# Designing a minibinder against a HuvX/HugX protein

A binder for this site on the putative hemin utilization protein (HuvX/HugX) from Rhodospirillales faced a mixed chemical problem. The target's strands and loops presented aromatic and aliphatic side chains beside glutamate, lysine and arginine. Covering nonpolar surface is generally favorable, but burying a charge is costly unless a polar partner replaces the lost water.

Target sequence: MSADHTDPSILANLRAQLDESQDGVLETIAIEHGVTPLQVSECLPDHCRVSVPGDAFEEVMADLTTWGEITFLVHTRDLILECKGTVPAGKVARGFFNLEGHGAIGGHLRYGNCAAIHFVKRPFMKMDTCAITFFNDKGDSMFKVYVGRDDKRRMLPDQIRRFDALRDRLAAAVPQALAG

Starting binder, 75 residues: SIELGLTEEDERLIKENLKEVDKFDTPEAQYILRRNFAREEAKERGYTEEEKKALLKLLIERFGNDPSGVDHQKV

In silico complex, binder last:
């Protein structure tokens, strides 16, 4: 058995489900299949997901400071927390990325735990979504950043462009030897 | 097909309860709150698991965030 302990048939079934529909709550799907949220996100079709290493954390956060208002989401077994606001600049100190600002979004992020960052465009609740999910070294979601929406619930076009540009820049930086 | 036995008054009350869900920005919150609502309604009504799934599907498709052009009378 693999050291990863996930039965290949479970992942094959998950990929088939997500090929058929990309909709759904990743955390709920993870429970249903007995896998982690990271594994669910990894099984999303390639056309809707780009994965980058967690060491891109600071670059992603710095870029986000330029986007304006986004939706910051924390989804754990115990809560779903939405916070609409701007992402403040951050400073690394004492093992944390420390958000520096006086707006709605603040705190201390244990960035060293971040193992992967996924850029995902998918239908979710029958709406188009663009989200950046930060995964820890246990495969759980640390937090998510959603492209913001106007008062008619349409995604902000400038933020979609920024999402695409950041995604593409980071994808181009991934070493080709790991892809081969 | 699965019939849920919902009256016009039931649908009105569902719409009223879902107004607060529609205020949330993220689809995670909108989905989870609908699932919790479906679970509570299914328990109250004595629904089977299949009826509960059908109710959740109805809450997403018919009472979702304004999916323009969707026929709300058929699920």

All structures and outcomes here were computed rather than measured, with each change in binding reflecting how a structure-predicting model rated that variant's interface.

The starting binder engaged the target mainly through its second helix and the loop leading into it. Each variant carried one or more swaps in the binder and was compared with the baseline, the best design up to that point.

1. The first swap was N to L at position 65, a loop site where asparagine rested against the target's R153. Predicted binding was essentially unchanged, and the starting design remained the baseline. Leucine kept that contact and also reached the target's M127, but the extra nonpolar contact apparently counted for little.

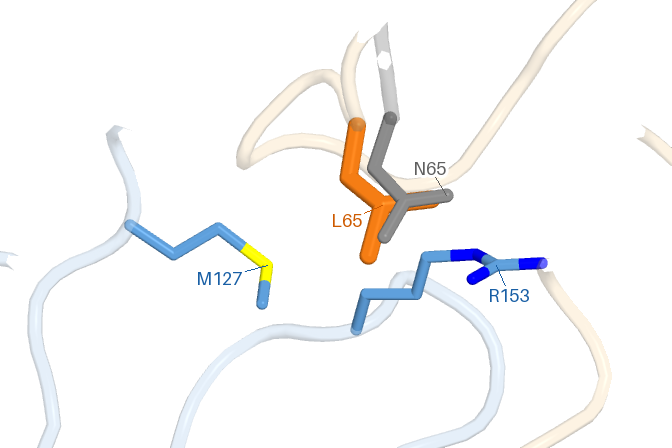
N to L at position 65, with the old side chain in gray, the new one in orange, and target residues M127 and R153 in blue. In every panel, a dashed line is a polar contact in that particular model; the text follows the consensus of the predictions, so the two can differ.

2. In the second helix, E to F at position 28 replaced a glutamate that lay against the target's L73, F124 and Y146, formed a salt bridge with K144 and hydrogen-bonded to Y146. The swap was predicted to be damaging and was dropped. The variant could not be placed reliably on the target. Phenylalanine can make neither polar interaction, which probably explains the loss.

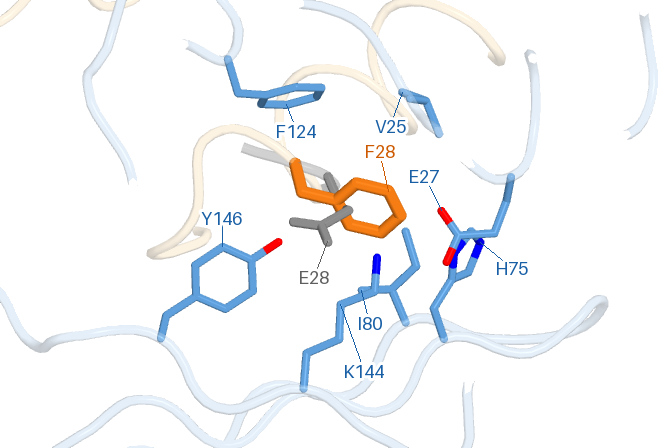
E to F at position 28, with target residues including F124, K144 and Y146.

3. This variant combined F to G at position 24, T to L at position 26 and E to K at position 28. The binder's F24 had touched the target's E82 and R153, its T26 had hydrogen-bonded to E82 while contacting T71, L73 and Y146, and its E28 had paired with the target's K144. Predicted binding was reduced, so the baseline stood. No dependable bound arrangement emerged. A looser loop, a missing hydroxyl and a reversed charge were all plausible causes, but could not be separated.

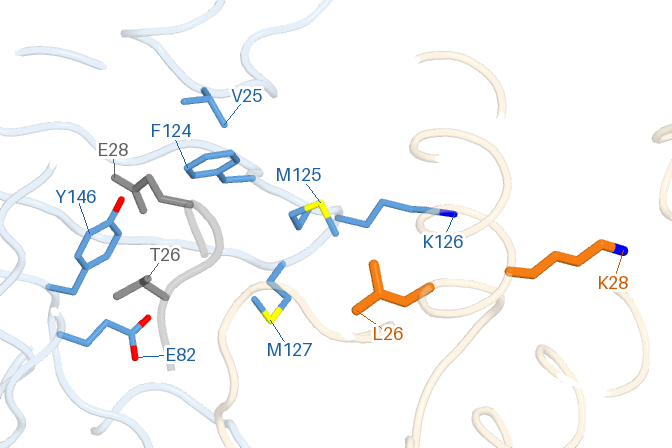
E to K at position 28 and T to L at position 26, overlaid on the earlier pose, with target residues including E82, F124 and Y146.

4. Near the binder's C terminus, H to K at position 72 altered a loop residue with no persistent target contact. The swap was predicted to be tolerated, without a gain, and was not kept. Lysine likewise found no steady partner.

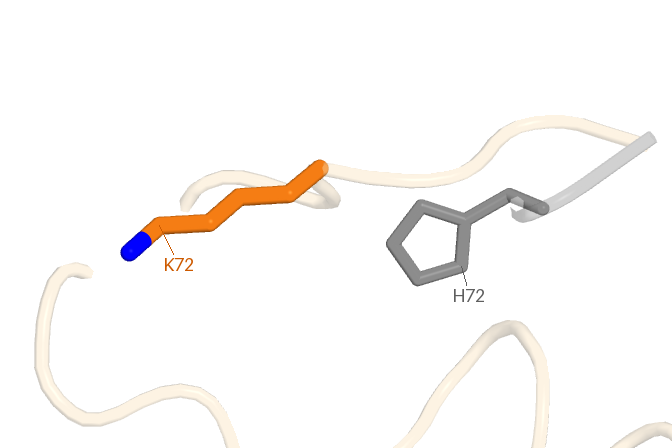
H to K at position 72, with the old binder overlaid on the new pose and no target residue near enough to draw.

5. The swap of Q to E at position 30 changed a second-helix residue that only grazed the target's M125, M127 and R153. It left predicted binding about the same and was set aside. Glutamate lay against M125 and formed a salt bridge with R153, while the binder's D22 lost its backbone hydrogen bond to that arginine. One interaction may simply have replaced another.

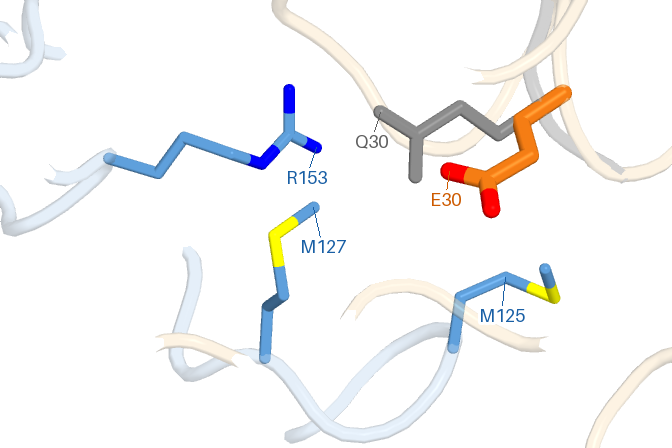
Q to E at position 30, with target residues M125, M127 and R153.

6. In the third helix, F to N at position 63 removed a ring that had no lasting contact with the target. Predicted binding was improved, and this variant became the baseline. Asparagine touched the target's M125 and hydrogen-bonded to its backbone, while the binder's N65 gained contact with the target's M127. The small amide probably helped by satisfying a backbone group in this target loop, as phenylalanine could not.

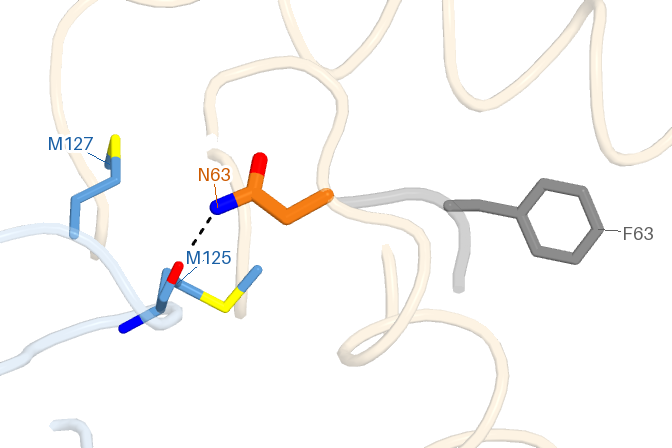
F to N at position 63, with the old binder overlaid on the new pose beside target residues M125 and M127.

7. Next came A to S at position 29, where the second helix's alanine brushed the target's I80 and E82. The swap was predicted to stabilize the complex and was carried forward with N63. The new hydroxyl hydrogen-bonded to E82, a carboxylate already engaged by the binder's T26. That bond seemingly outweighed the contacts lost by the binder's F24, N63 and N65 with the target's E82, M125 and R153, respectively.

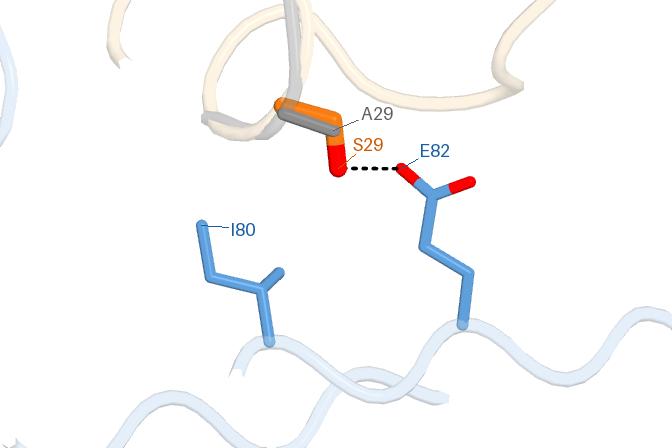
A to S at position 29, with target residues I80 and E82.

8. Three swaps came together: F to L at position 24, I to F at position 32 and R to F at position 34. On the target, the old phenylalanine had made a backbone hydrogen bond to R153, the isoleucine had touched V25 and I80, and the arginine had touched M125. The combination was predicted to be damaging and was discarded. The new rings at positions 32 and 34 met I80 and M125, respectively, but the leucine hardly reached the target. The binder shifted, and its N63 lost the bond to the M125 backbone. Bulkier helix residues may have displaced it, though no single swap could be blamed.

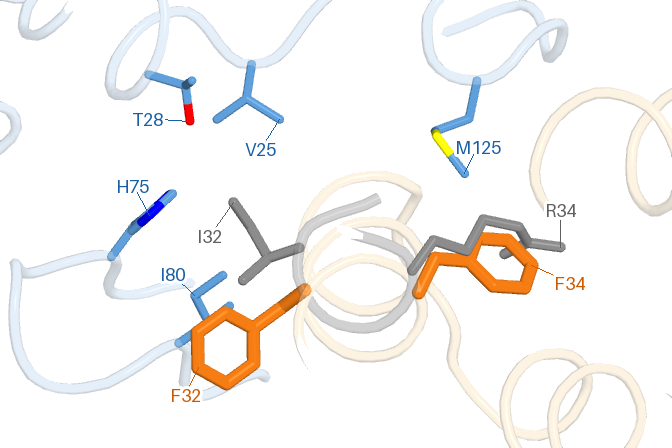
I to F at position 32 and R to F at position 34, with target residues including V25, I80 and M125.

9. The swap of H to K at position 72 recurred on the baseline carrying S29 and N63, where histidine still lacked a steady target partner. Again, predicted binding was effectively unchanged, and histidine stayed. Lysine made no lasting contact either, suggesting that this position contributed little.

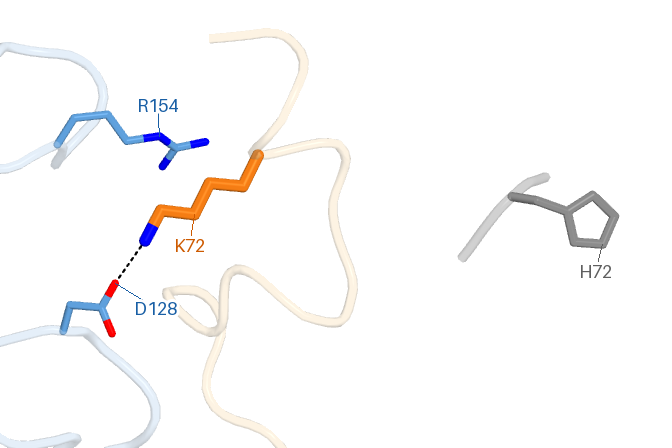
H to K at position 72, with the old binder overlaid on the new pose and target residues D128 and R154.

10. Farther along the second helix, E to R at position 41 reversed the charge of a residue with no regular target contact. This was predicted to destabilize the complex and was not retained. Arginine did not engage the target either. Elsewhere, the binder's K23, I32 and N65 lost contacts with the target's R153, V25 and M127, respectively, while its F24 regained contact with the target's E82. The contacts did not explain how the swap caused this.

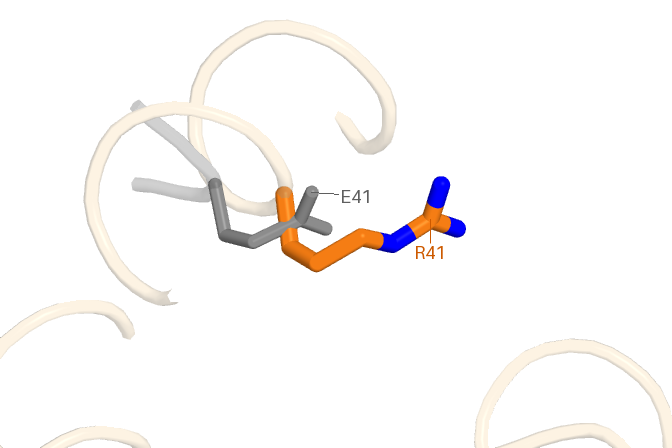
E to R at position 41, with no target residue near enough to draw.

11. This variant joined T to S at position 26, Q to R at position 30 and R to W at position 34. Threonine had hydrogen-bonded to the target's E82 and pressed against L73 and Y146, while the other two residues lay against the target's M125. Predicted binding was greatly improved, and all three swaps entered the baseline. Serine kept the bonds to E82 but no longer touched L73 or Y146. The new arginine met the target's M127 and R153 despite the latter's like charge, and tryptophan only skimmed M125. The binder shifted: its D22 formed a salt bridge with R153, and its D25 reached the target's R149 and escaped the nearby negative charge of E82. Better placement of these aspartates may have helped, but this variant alone could not apportion credit.

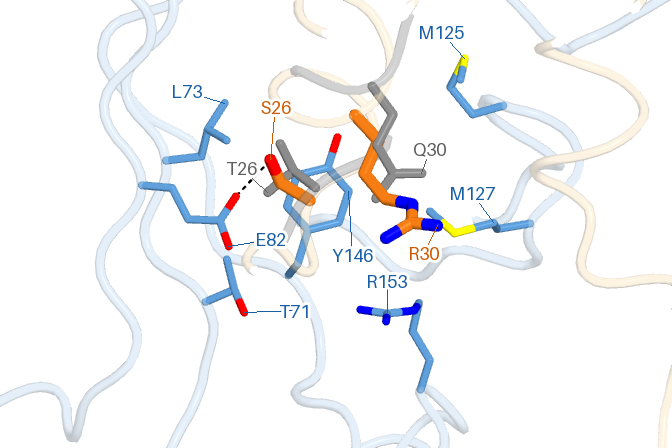
T to S at position 26 and Q to R at position 30, with target residues including E82, M127 and R153.

12. Here S to T at position 26 accompanied N to L at position 65 and K to V at position 74. Serine had hydrogen-bonded to the target's E82, whereas the other two loop residues had no stable target contacts. Predicted binding was reduced, and the baseline held. Leucine and valine found no partners. Threonine kept the E82 bonds and added contact with the target's T71, L73 and Y146, but the binder's P27 and E28 lost touch with the target's M127 and H75, respectively. As the only new residue at the interface, threonine was the likeliest cause.

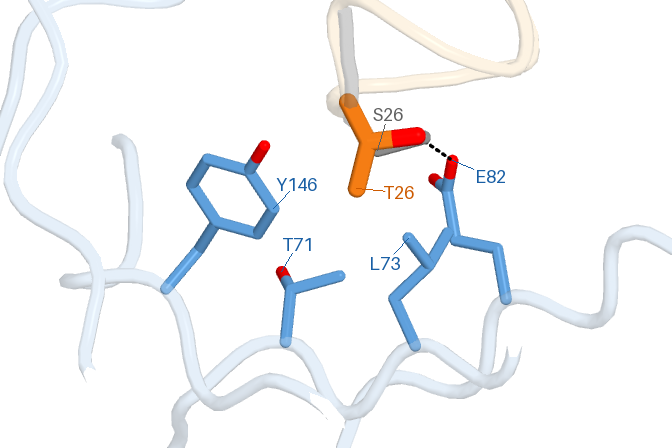
S to T at position 26, with target residues T71, L73, E82 and Y146.

13. Made alone, S to T at position 26 added just a methyl group to the residue bonded to the target's E82. The swap was predicted to be severely damaging and was rejected. Threonine again met the target's T71, L73 and Y146, but the binder's P27 lost the target's M127, and its D25 left the target's R149 and sat near the like charge of E82. The methyl probably held the loop in a less favorable position, so touching more of the target did not mean fitting it better.

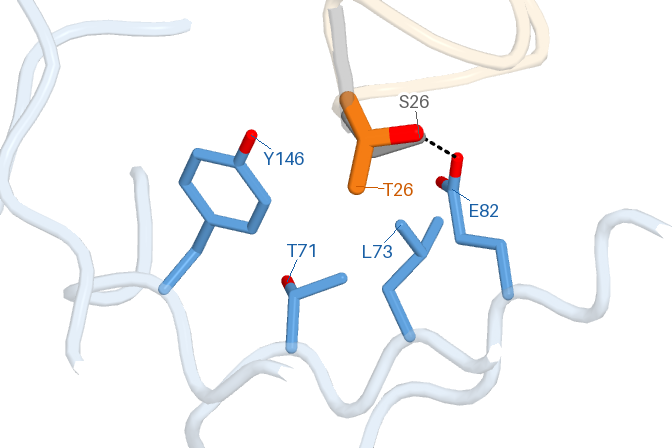
S to T at position 26 as a single swap, with target residues T71, L73, E82 and Y146.

14. In the binder's tail, Q to L at position 73 replaced a residue with no consistent target contact. Leucine was predicted to be tolerated but brought no advantage, so it was not adopted. It also stayed unengaged, which probably explains the indifference.

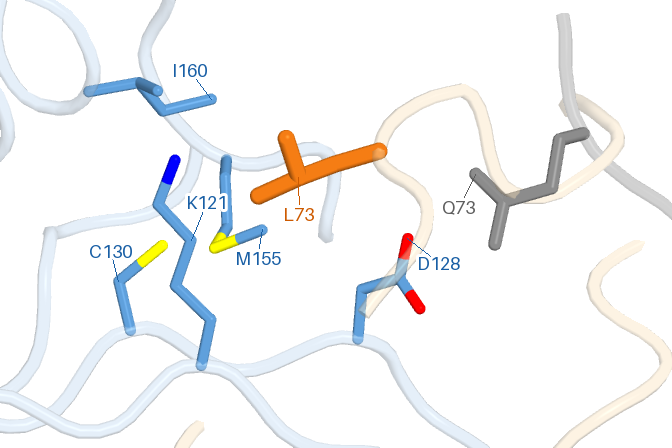
Q to L at position 73, with the old binder overlaid on the new pose and target residues including K121, D128 and M155.

15. This variant combined S to T at position 26, H to K at position 72 and Q to L at position 73. Of the old residues, only serine had steadily engaged the target, at E82. Predicted binding was sharply reduced, leaving the baseline in place. Threonine once more contacted the target's T71, L73 and Y146, while the binder's P27 and E28 lost the target's M127 and H75. The tail swaps made no steady contacts and had each been neutral alone, which again pointed to threonine.

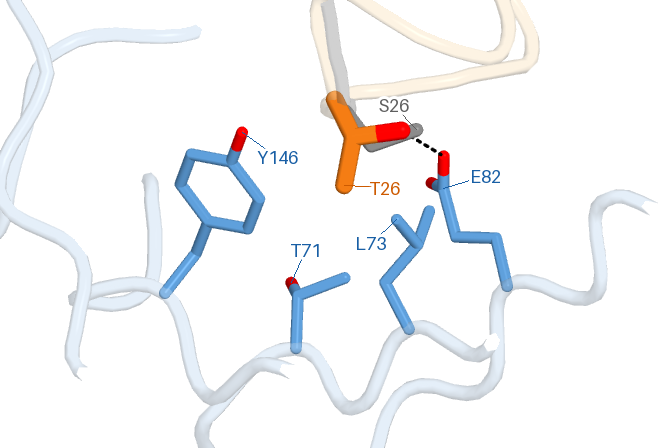
S to T at position 26, shown among target residues T71, L73, E82 and Y146.

The best design overall was variant 11, with predicted binding far better than at the start. It carried T to S at position 26, A to S at position 29, Q to R at position 30, R to W at position 34 and F to N at position 63.

Final binder: SIELGLTEEDERLIKENLKEVDKFDSPESRYILWRNFAREEAKERGYTEEEKKALLKLLIERNGNDPSGVDHQKV

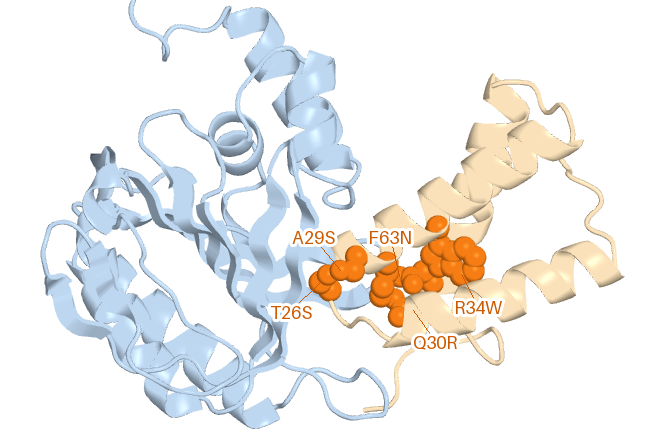
The whole final complex, with the target in pale blue, the binder in pale orange and the side chains that differ from the start as orange spheres.

The predictions favored an interface centered on binder positions 26 to 29. Small hydroxyl side chains at 26 and 29 suited the target's E82, proline at 27 lay against its F124, M125, M127 and Y146, and glutamate at 28 satisfied its K144 and Y146. An amide at binder position 63 was favored beside the target's M125 backbone. Around this center, the binder's Y31, I32 and I60 covered nonpolar surface, while its D22, D25 and E61 paired with the target's R153, K84 and K126, respectively. Those supporting roles were never tested singly, nor were the binder's P27, R30 and W34.

The predictions argued against an aromatic replacement for glutamate at position 28, arginine at position 41 and, in the final setting, even one extra methyl at position 26. Swaps at tail positions 72 and 73 offered nothing. Overall, they favored compact polar side chains that met the target's hydrogen-bonding groups without crowding its strands.